Client: The target is DNA gyrase subunit B from Enterobacteriaceae, with this sequence: MNTQKLLDTYMLVGAGLSRVKYEIFTGDEGSYAFITIYAYEPHFHIKGYDSLKLDETVDVRSQIEGHFADTYQ

The starting minibinder is: NIVTIPITANLTSIKGQLFQLLTEEKADLDLVQTEEGLNYGLEMFKDEFFMKLKVALGYANLEVPDEDIKAKVEKTAEEVRAKIKEALNQ

Consultant: All structures and binding outcomes here are computed predictions, not measurements.

Client: The first variant carries the binder mutations V55→Y and G58→A, both in helix 1. V55 rests against target Y32, F34 and S51, while G58 has no stable contact. Do they make a better binder?

Consultant: Yes, they are predicted to, and this becomes the reference, the design that further mutations build on. Y55 keeps target F34 and S51 and trades Y32 for D50. A58 makes no lasting contact, but alanine may steady the helix better than glycine. Either mutation could be responsible.

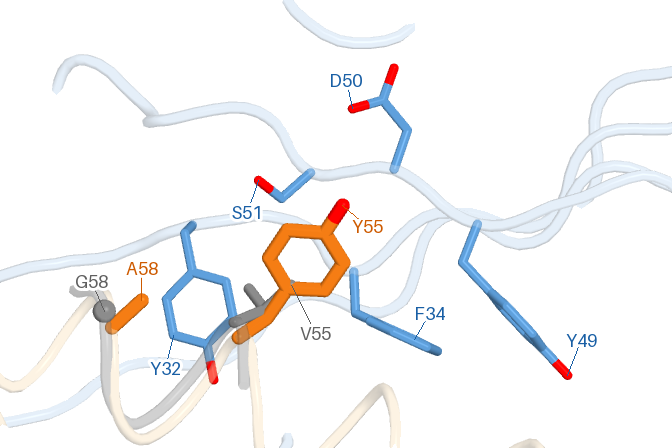
V55→Y and G58→A near target Y32, F34, D50 and S51, with old side chains gray, new ones orange and target residues blue. The close-ups each come from a single predicted structure, whose polar contacts are dashed; the text counts only contacts that most of the models share.

Client: Binder Y59 lies against target Y32, S51 and K53, hydrogen bonding to S51 and the K53 backbone. The binder's loop residue N61 grazes target E29. Would Y59→E with N61→D be a step backward?

Consultant: Yes, predicted binding worsens sharply, and no reliable pose emerges. Losing the ring and its hydrogen bonds is a likely cause, though added negative charge near target E29 may contribute.

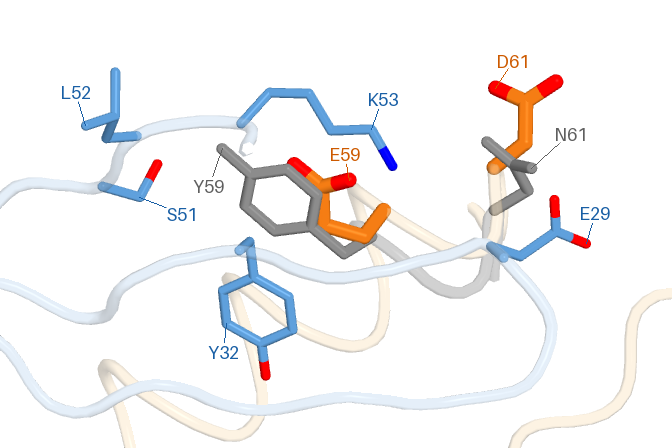
Y59→E and N61→D laid onto the earlier pose, near target E29, Y32, S51 and K53.

Client: Binder Q17, in strand 2, brushes target L6, and Y55 meets target F34, D50 and S51. Is complex formation favoured or disfavoured by Q17→S with Y55→V?

Consultant: Neither, by prediction, so the reference stays. The pose shifts, S17 has no regular partner, and V55 returns to target Y32, F34 and S51. This suggests tyrosine is not essential at 55, and that the retained A58 may have contributed to the earlier gain.

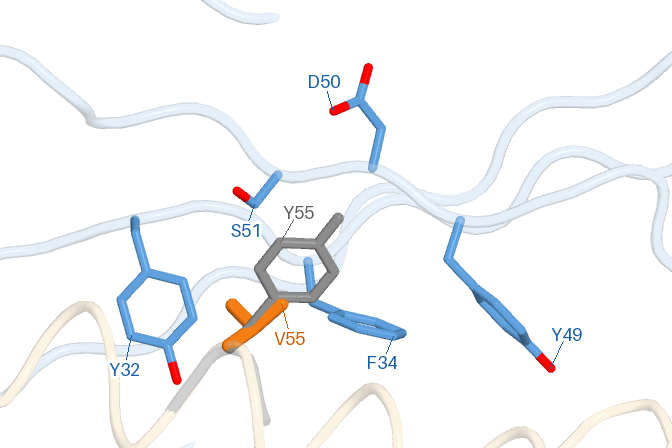
Y55→V beside target Y32, F34, D50 and S51.

Client: N1→G changes a binder loop residue with no steady contact, and Y59→R replaces the ring against target Y32, S51 and K53. Does that pair improve the binder?

Consultant: No, it is predicted to be far worse, with no dependable placement on the target. Arginine can hydrogen bond, but it probably cannot reproduce tyrosine's packing, and it brings positive charge toward target K53. I suspect position 59, although both mutations come together.

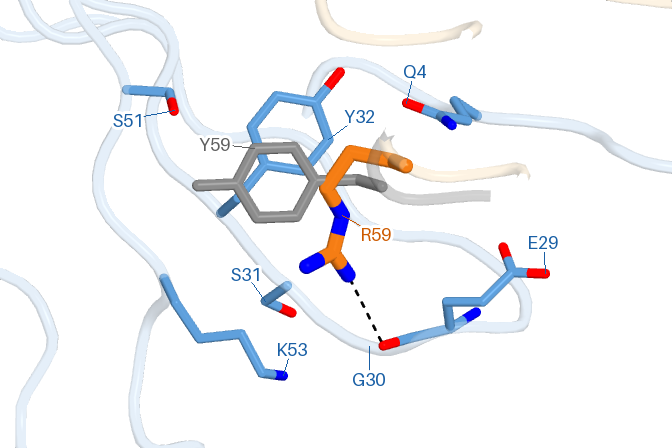
Y59→R near target Y32, S51 and K53.

Client: Binder E48, in helix 1, touches target Y49 and sits near the similarly charged target E23. T4, in the binder's strand 1, has no stable partner. Would T4→I with E48→L be a setback?

Consultant: Yes, modelled binding worsens. I4 stays unengaged, while L48 meets target F34 and Y49, with a backbone hydrogen bond to Y49. Binder M44 gains contact with target F44, but binder Y59 loses its bond to the target K53 backbone. That loss may outweigh the extra packing and the relief of repulsion.

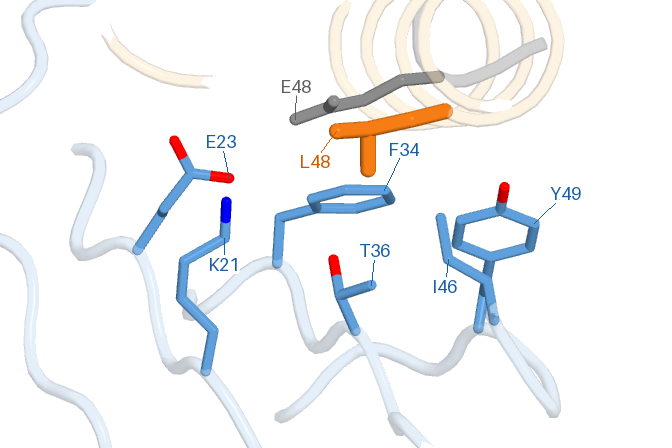
E48→L among target K21, E23, F34 and Y49.

Client: Y59→L alone replaces the binder tyrosine that contacts target Y32 and bonds to S51 and K53. Is the complex favoured or disfavoured?

Consultant: Strongly disfavoured in the prediction, with no trustworthy pose. Here the damage belongs to position 59. Leucine is hydrophobic but lacks the flat ring and hydroxyl, so the site seems to need tyrosine's combination of packing and hydrogen bonding. That also fits the glutamate and arginine variants.

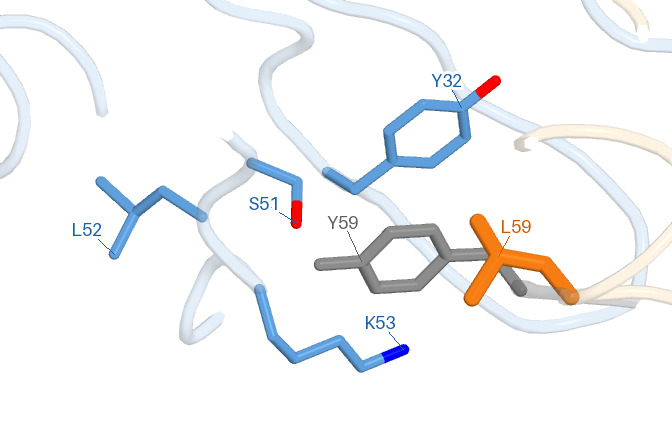
Y59→L beside target Y32, S51, L52 and K53.

Client: Binder K52, in helix 1, forms a salt bridge with target E23 and leans on F34. Binder S13, in strand 1, lacks a lasting contact. Do S13→T and K52→Y give a better binder?

Consultant: No, a much worse one is predicted, and the complex has no convincing arrangement. Tyrosine cannot supply the positive charge that pairs with target E23, which seems a likelier cause than the mild change at 13.

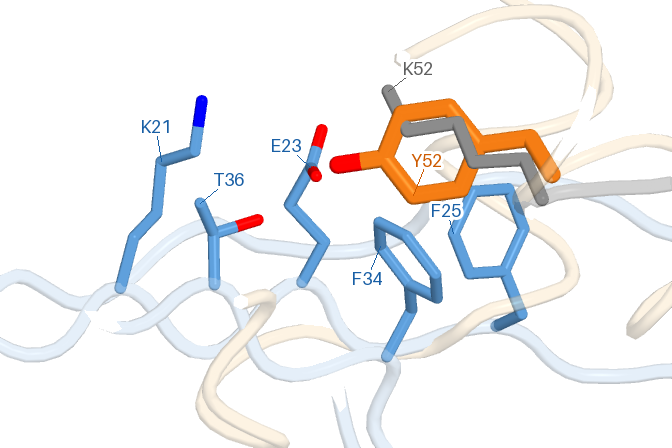
K52→Y laid onto the earlier pose, near target E23, F25 and F34.

Client: Would I14→V with Y55→F be a step backward? The binder's loop residue I14 has no regular contact, while its Y55 sits against target F34, D50 and S51.

Consultant: No, the prediction is more like standing still. The pose shifts, but F55 keeps the same three partners and V14 gains none. The hydroxyl at 55 appears dispensable. The reference retains I14 and Y55.

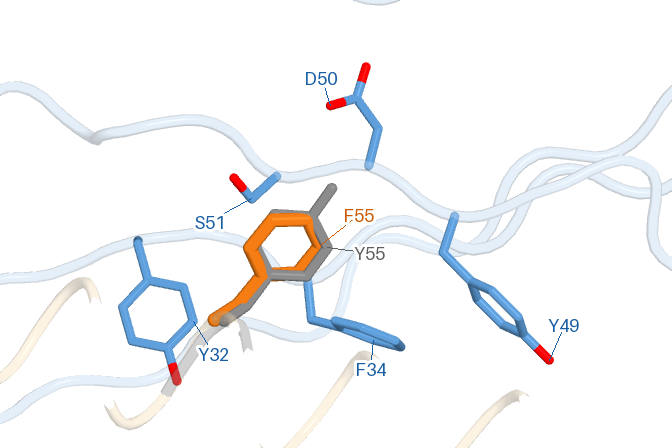
Y55→F against target F34, D50 and S51.

Client: E48→T removes the binder's acid that touches target Y49 and lies close to E23. Does that favour or disfavour the complex?

Consultant: Neither; predicted formation is essentially unaffected. T48 rests on target Y49 and hydrogen bonds to it through both side chain and backbone, and binder I7 picks up target T9. These additions bring no clear benefit, and the neighbouring negative charges seem to have cost little.

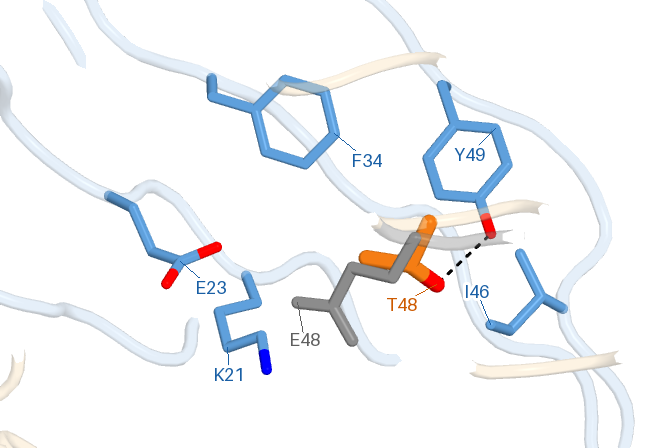
E48→T near target K21, E23 and Y49.

Client: Binder T12, in strand 1, makes no sustained contact with the target. Does T12→I make this a better binder?

Consultant: No, it is predicted to be no different. I12 does not engage the target either. Both residues are beta-branched and suit a strand, which may explain the tolerance.

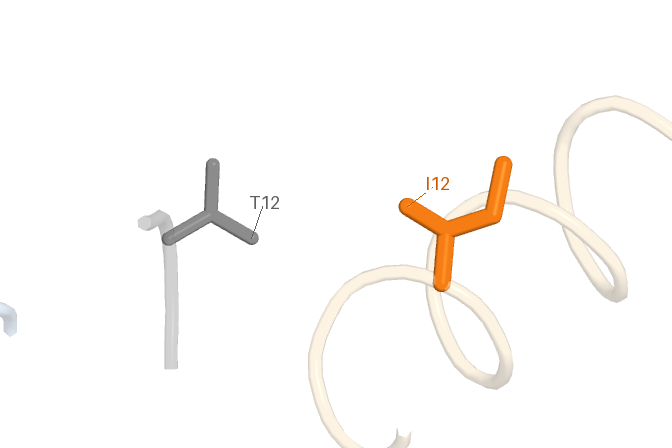
T12→I, with the old binder laid onto the new pose and no target residue close enough to draw.

Client: Would T4→G with E48→K set the binder back? Its T4 has no steady partner, and its E48 lies against target Y49, near E23.

Consultant: Yes, computed binding falls steeply, leaving no credible pose. Lysine might be expected to attract target E23, but target K21 is also nearby and could repel it. Glycine could separately weaken the binder's strand 1, and this pair cannot distinguish the two explanations.

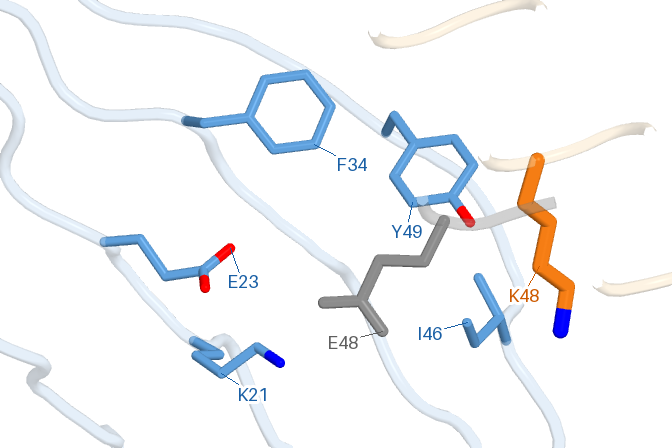
E48→K near target K21, E23 and Y49.

Client: Binder N10, also in strand 1, has no persistent contact. Is complex formation favoured or disfavoured by N10→L?

Consultant: Neither, according to the prediction. The pose shifts, yet L10 finds no stable partner. A more hydrophobic side chain presumably offers little without a surface to bury itself against.

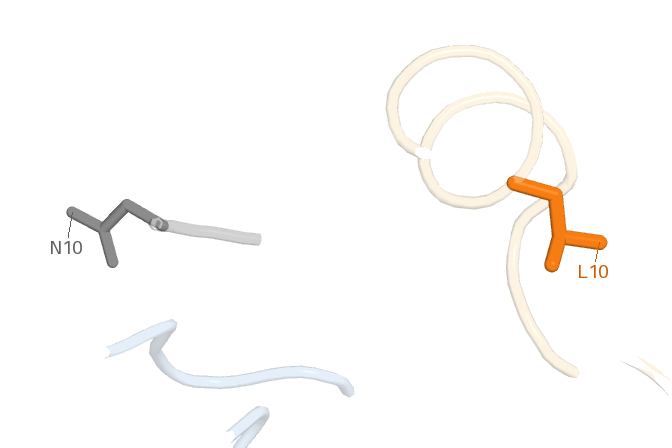
N10→L, with the old binder laid onto the new pose and no target residue within drawing range.

Client: T8→D changes an unengaged residue in the binder's strand 1, and Y55→K replaces the ring on target F34, D50 and S51. Is this a better binder?

Consultant: No, it is modelled as far worse, without a reliable pose. Valine, tyrosine and phenylalanine are all tolerated at 55, so a charged group probably suits the surface of target F34 poorly, even with D50 nearby. Aspartate, a poor strand former, may share the blame.

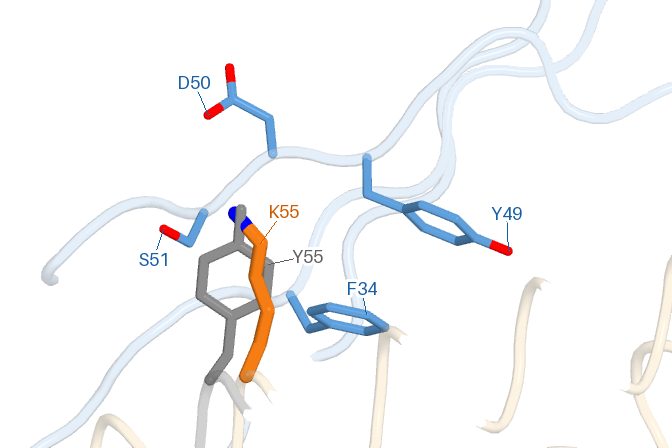
Y55→K beside target F34, Y49, D50 and S51.

Client: Would T8→V alone, at that same binder position without a steady contact, be a step backward?

Consultant: No, predicted binding holds about level. The pose moves, and V8 still has no lasting contact. Valine resembles threonine in shape, so its tolerance says little about aspartate here.

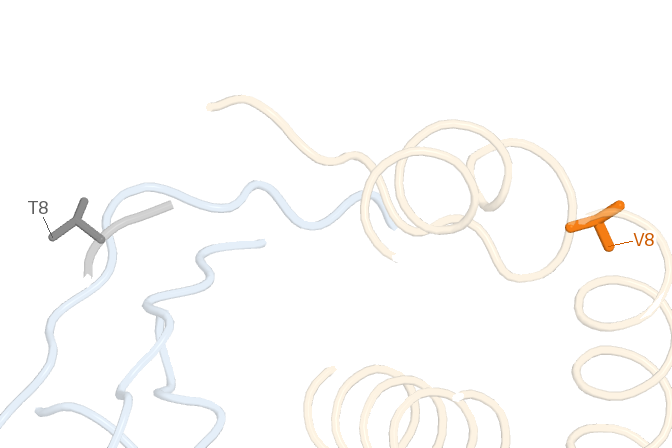
T8→V, with the old binder laid onto the new pose and no target residue near enough to show.

Client: Binder V3, in strand 1, has no stable contact, while K52 pairs with target E23 and touches F34. Is the complex favoured or disfavoured by V3→S with K52→R?

Consultant: Favoured, the prediction says, and this becomes the reference. S3 remains unengaged. R52 keeps both of lysine's partners, though it comes near the positive target K21, and binder E48 is no longer close to target E23. Arginine's broad charged group may pair better with that glutamate, but its effect is not separated from that of S3.

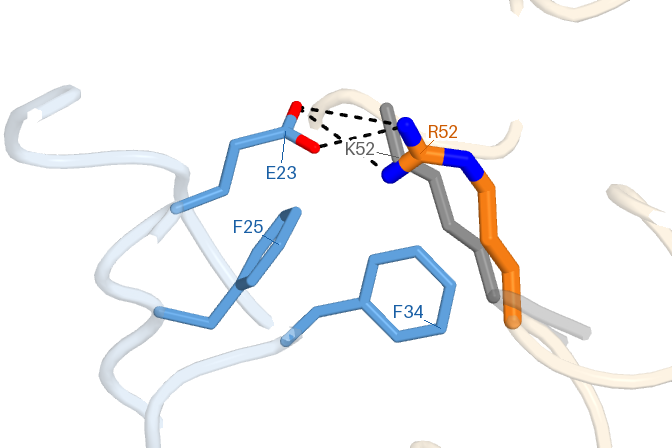
K52→R beside target E23, F25 and F34.

Client: In this reference, binder N10 lightly touches target K5 and L6, and Q20, in the binder's strand 2, has no regular contact. Do N10→L and Q20→E improve the binder?

Consultant: No, predicted binding is far worse, and no pose can be trusted. N10→L is harmless in the previous reference, which casts suspicion on Q20→E, although position 10 now lies by the target. The contacts do not explain so large a loss.

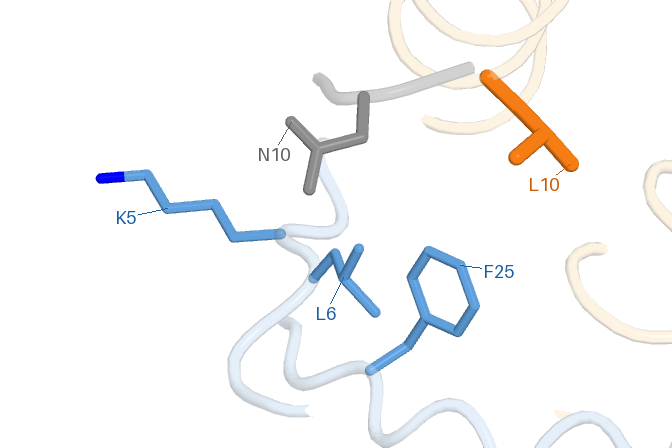
N10→L laid onto the earlier pose, near target K5, L6 and F25.

Client: Would A9→V with N10→K in the binder's strand 1 be a step backward? A9 has no steady partner, and N10 only skims target K5 and L6.

Consultant: No, expected binding stays about the same, as does the reference. In a shifted pose, V9 grazes target Q4, while K10 rests on target T3 and forms a backbone-to-backbone hydrogen bond with Q4. These contacts may simply offset what the shift costs.

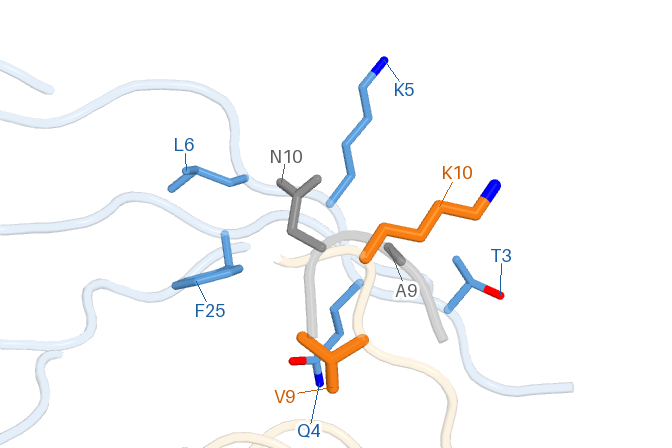
A9→V and N10→K near target T3, Q4, K5 and L6.

Client: Binder L18, in strand 2, has no lasting contact with the target. Is complex formation favoured or disfavoured by L18→E?

Consultant: Strongly favoured in the prediction, making this the new reference. The binder adopts a different pose, with E18 against target M1 and its backbone hydrogen bonded to that of target N2. Replacing leucine with a charged residue may favour an arrangement in which strand 2 pairs with the target's first strand. A backbone bond does not require glutamate, however, so the contacts only partly explain the gain.

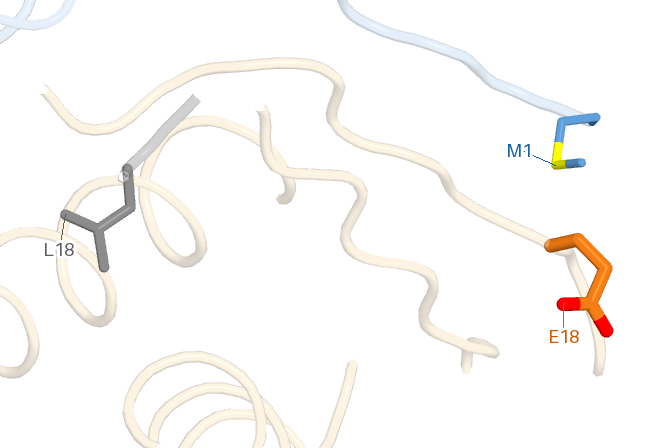
L18→E beside target M1, with the old binder laid onto the new pose.

Client: E18→D shortens that binder side chain, at the residue touching target M1 and bonding to N2. Does it make a better binder?

Consultant: No, the prediction is about the same, and E18 stays. D18 preserves both interactions, so the exact length of the acidic side chain seems unimportant.

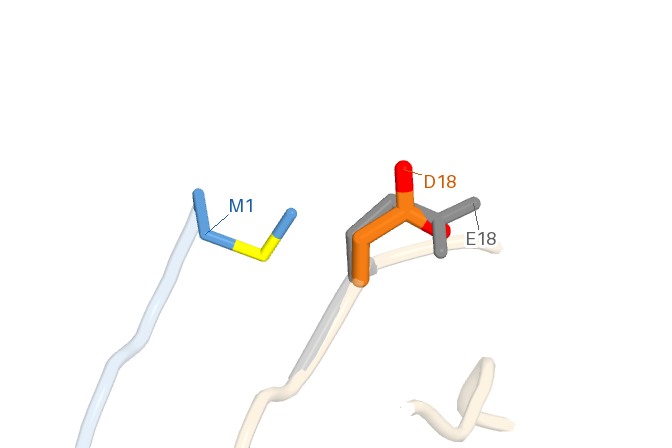
E18→D beside target M1.

Client: Which design is best overall?

Consultant: The one carrying V3→S, L18→E, K52→R, V55→Y and G58→A, which is predicted to bind far better than the start, with a confidently modelled interface. Its sequence is: NISTIPITANLTSIKGQEFQLLTEEKADLDLVQTEEGLNYGLEMFKDEFFMRLKYALAYANLEVPDEDIKAKVEKTAEEVRAKIKEALNQ

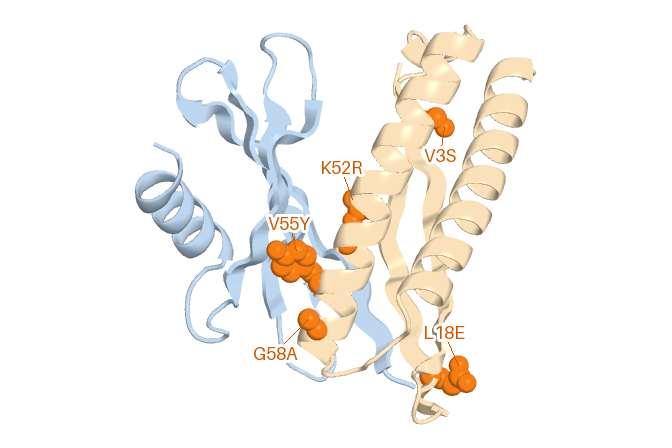
The whole final complex, with the target pale blue, the binder pale orange and side chains that differ from the start as orange spheres.

Client: What does this target want from a binder?

Consultant: The predictions favour two contact regions. One is binder helix 1, lying across the target's strands. It calls for tyrosine at 59, to pack against target Y32 and hydrogen bond to S51 and the K53 backbone. Binder position 55 suits an uncharged residue against target F34, whether valine, phenylalanine or tyrosine. Position 52 favours a positive partner for target E23, with arginine in the best design. Position 48 accepts glutamate or threonine in the earlier pose, and in the final one E48 forms a salt bridge with target K21 and hydrogen bonds to T36 and Y38. Binder M44 and M51 add hydrophobic packing, though no variant tests them.

The other region is binder strand 2, where the backbones of E18, Q20 and L22 pair with target N2, Q4 and L6. Either acidic residue at 18 is favoured over leucine.

The predictions argue most directly against replacing binder Y59. Losing the positive charge at 52, or placing lysine at 55, leucine or lysine at 48, or glutamate at 20 also looks risky, although each comes with a second mutation. Single hydrophobic substitutions at unengaged positions in binder strand 1 bring no predicted gain.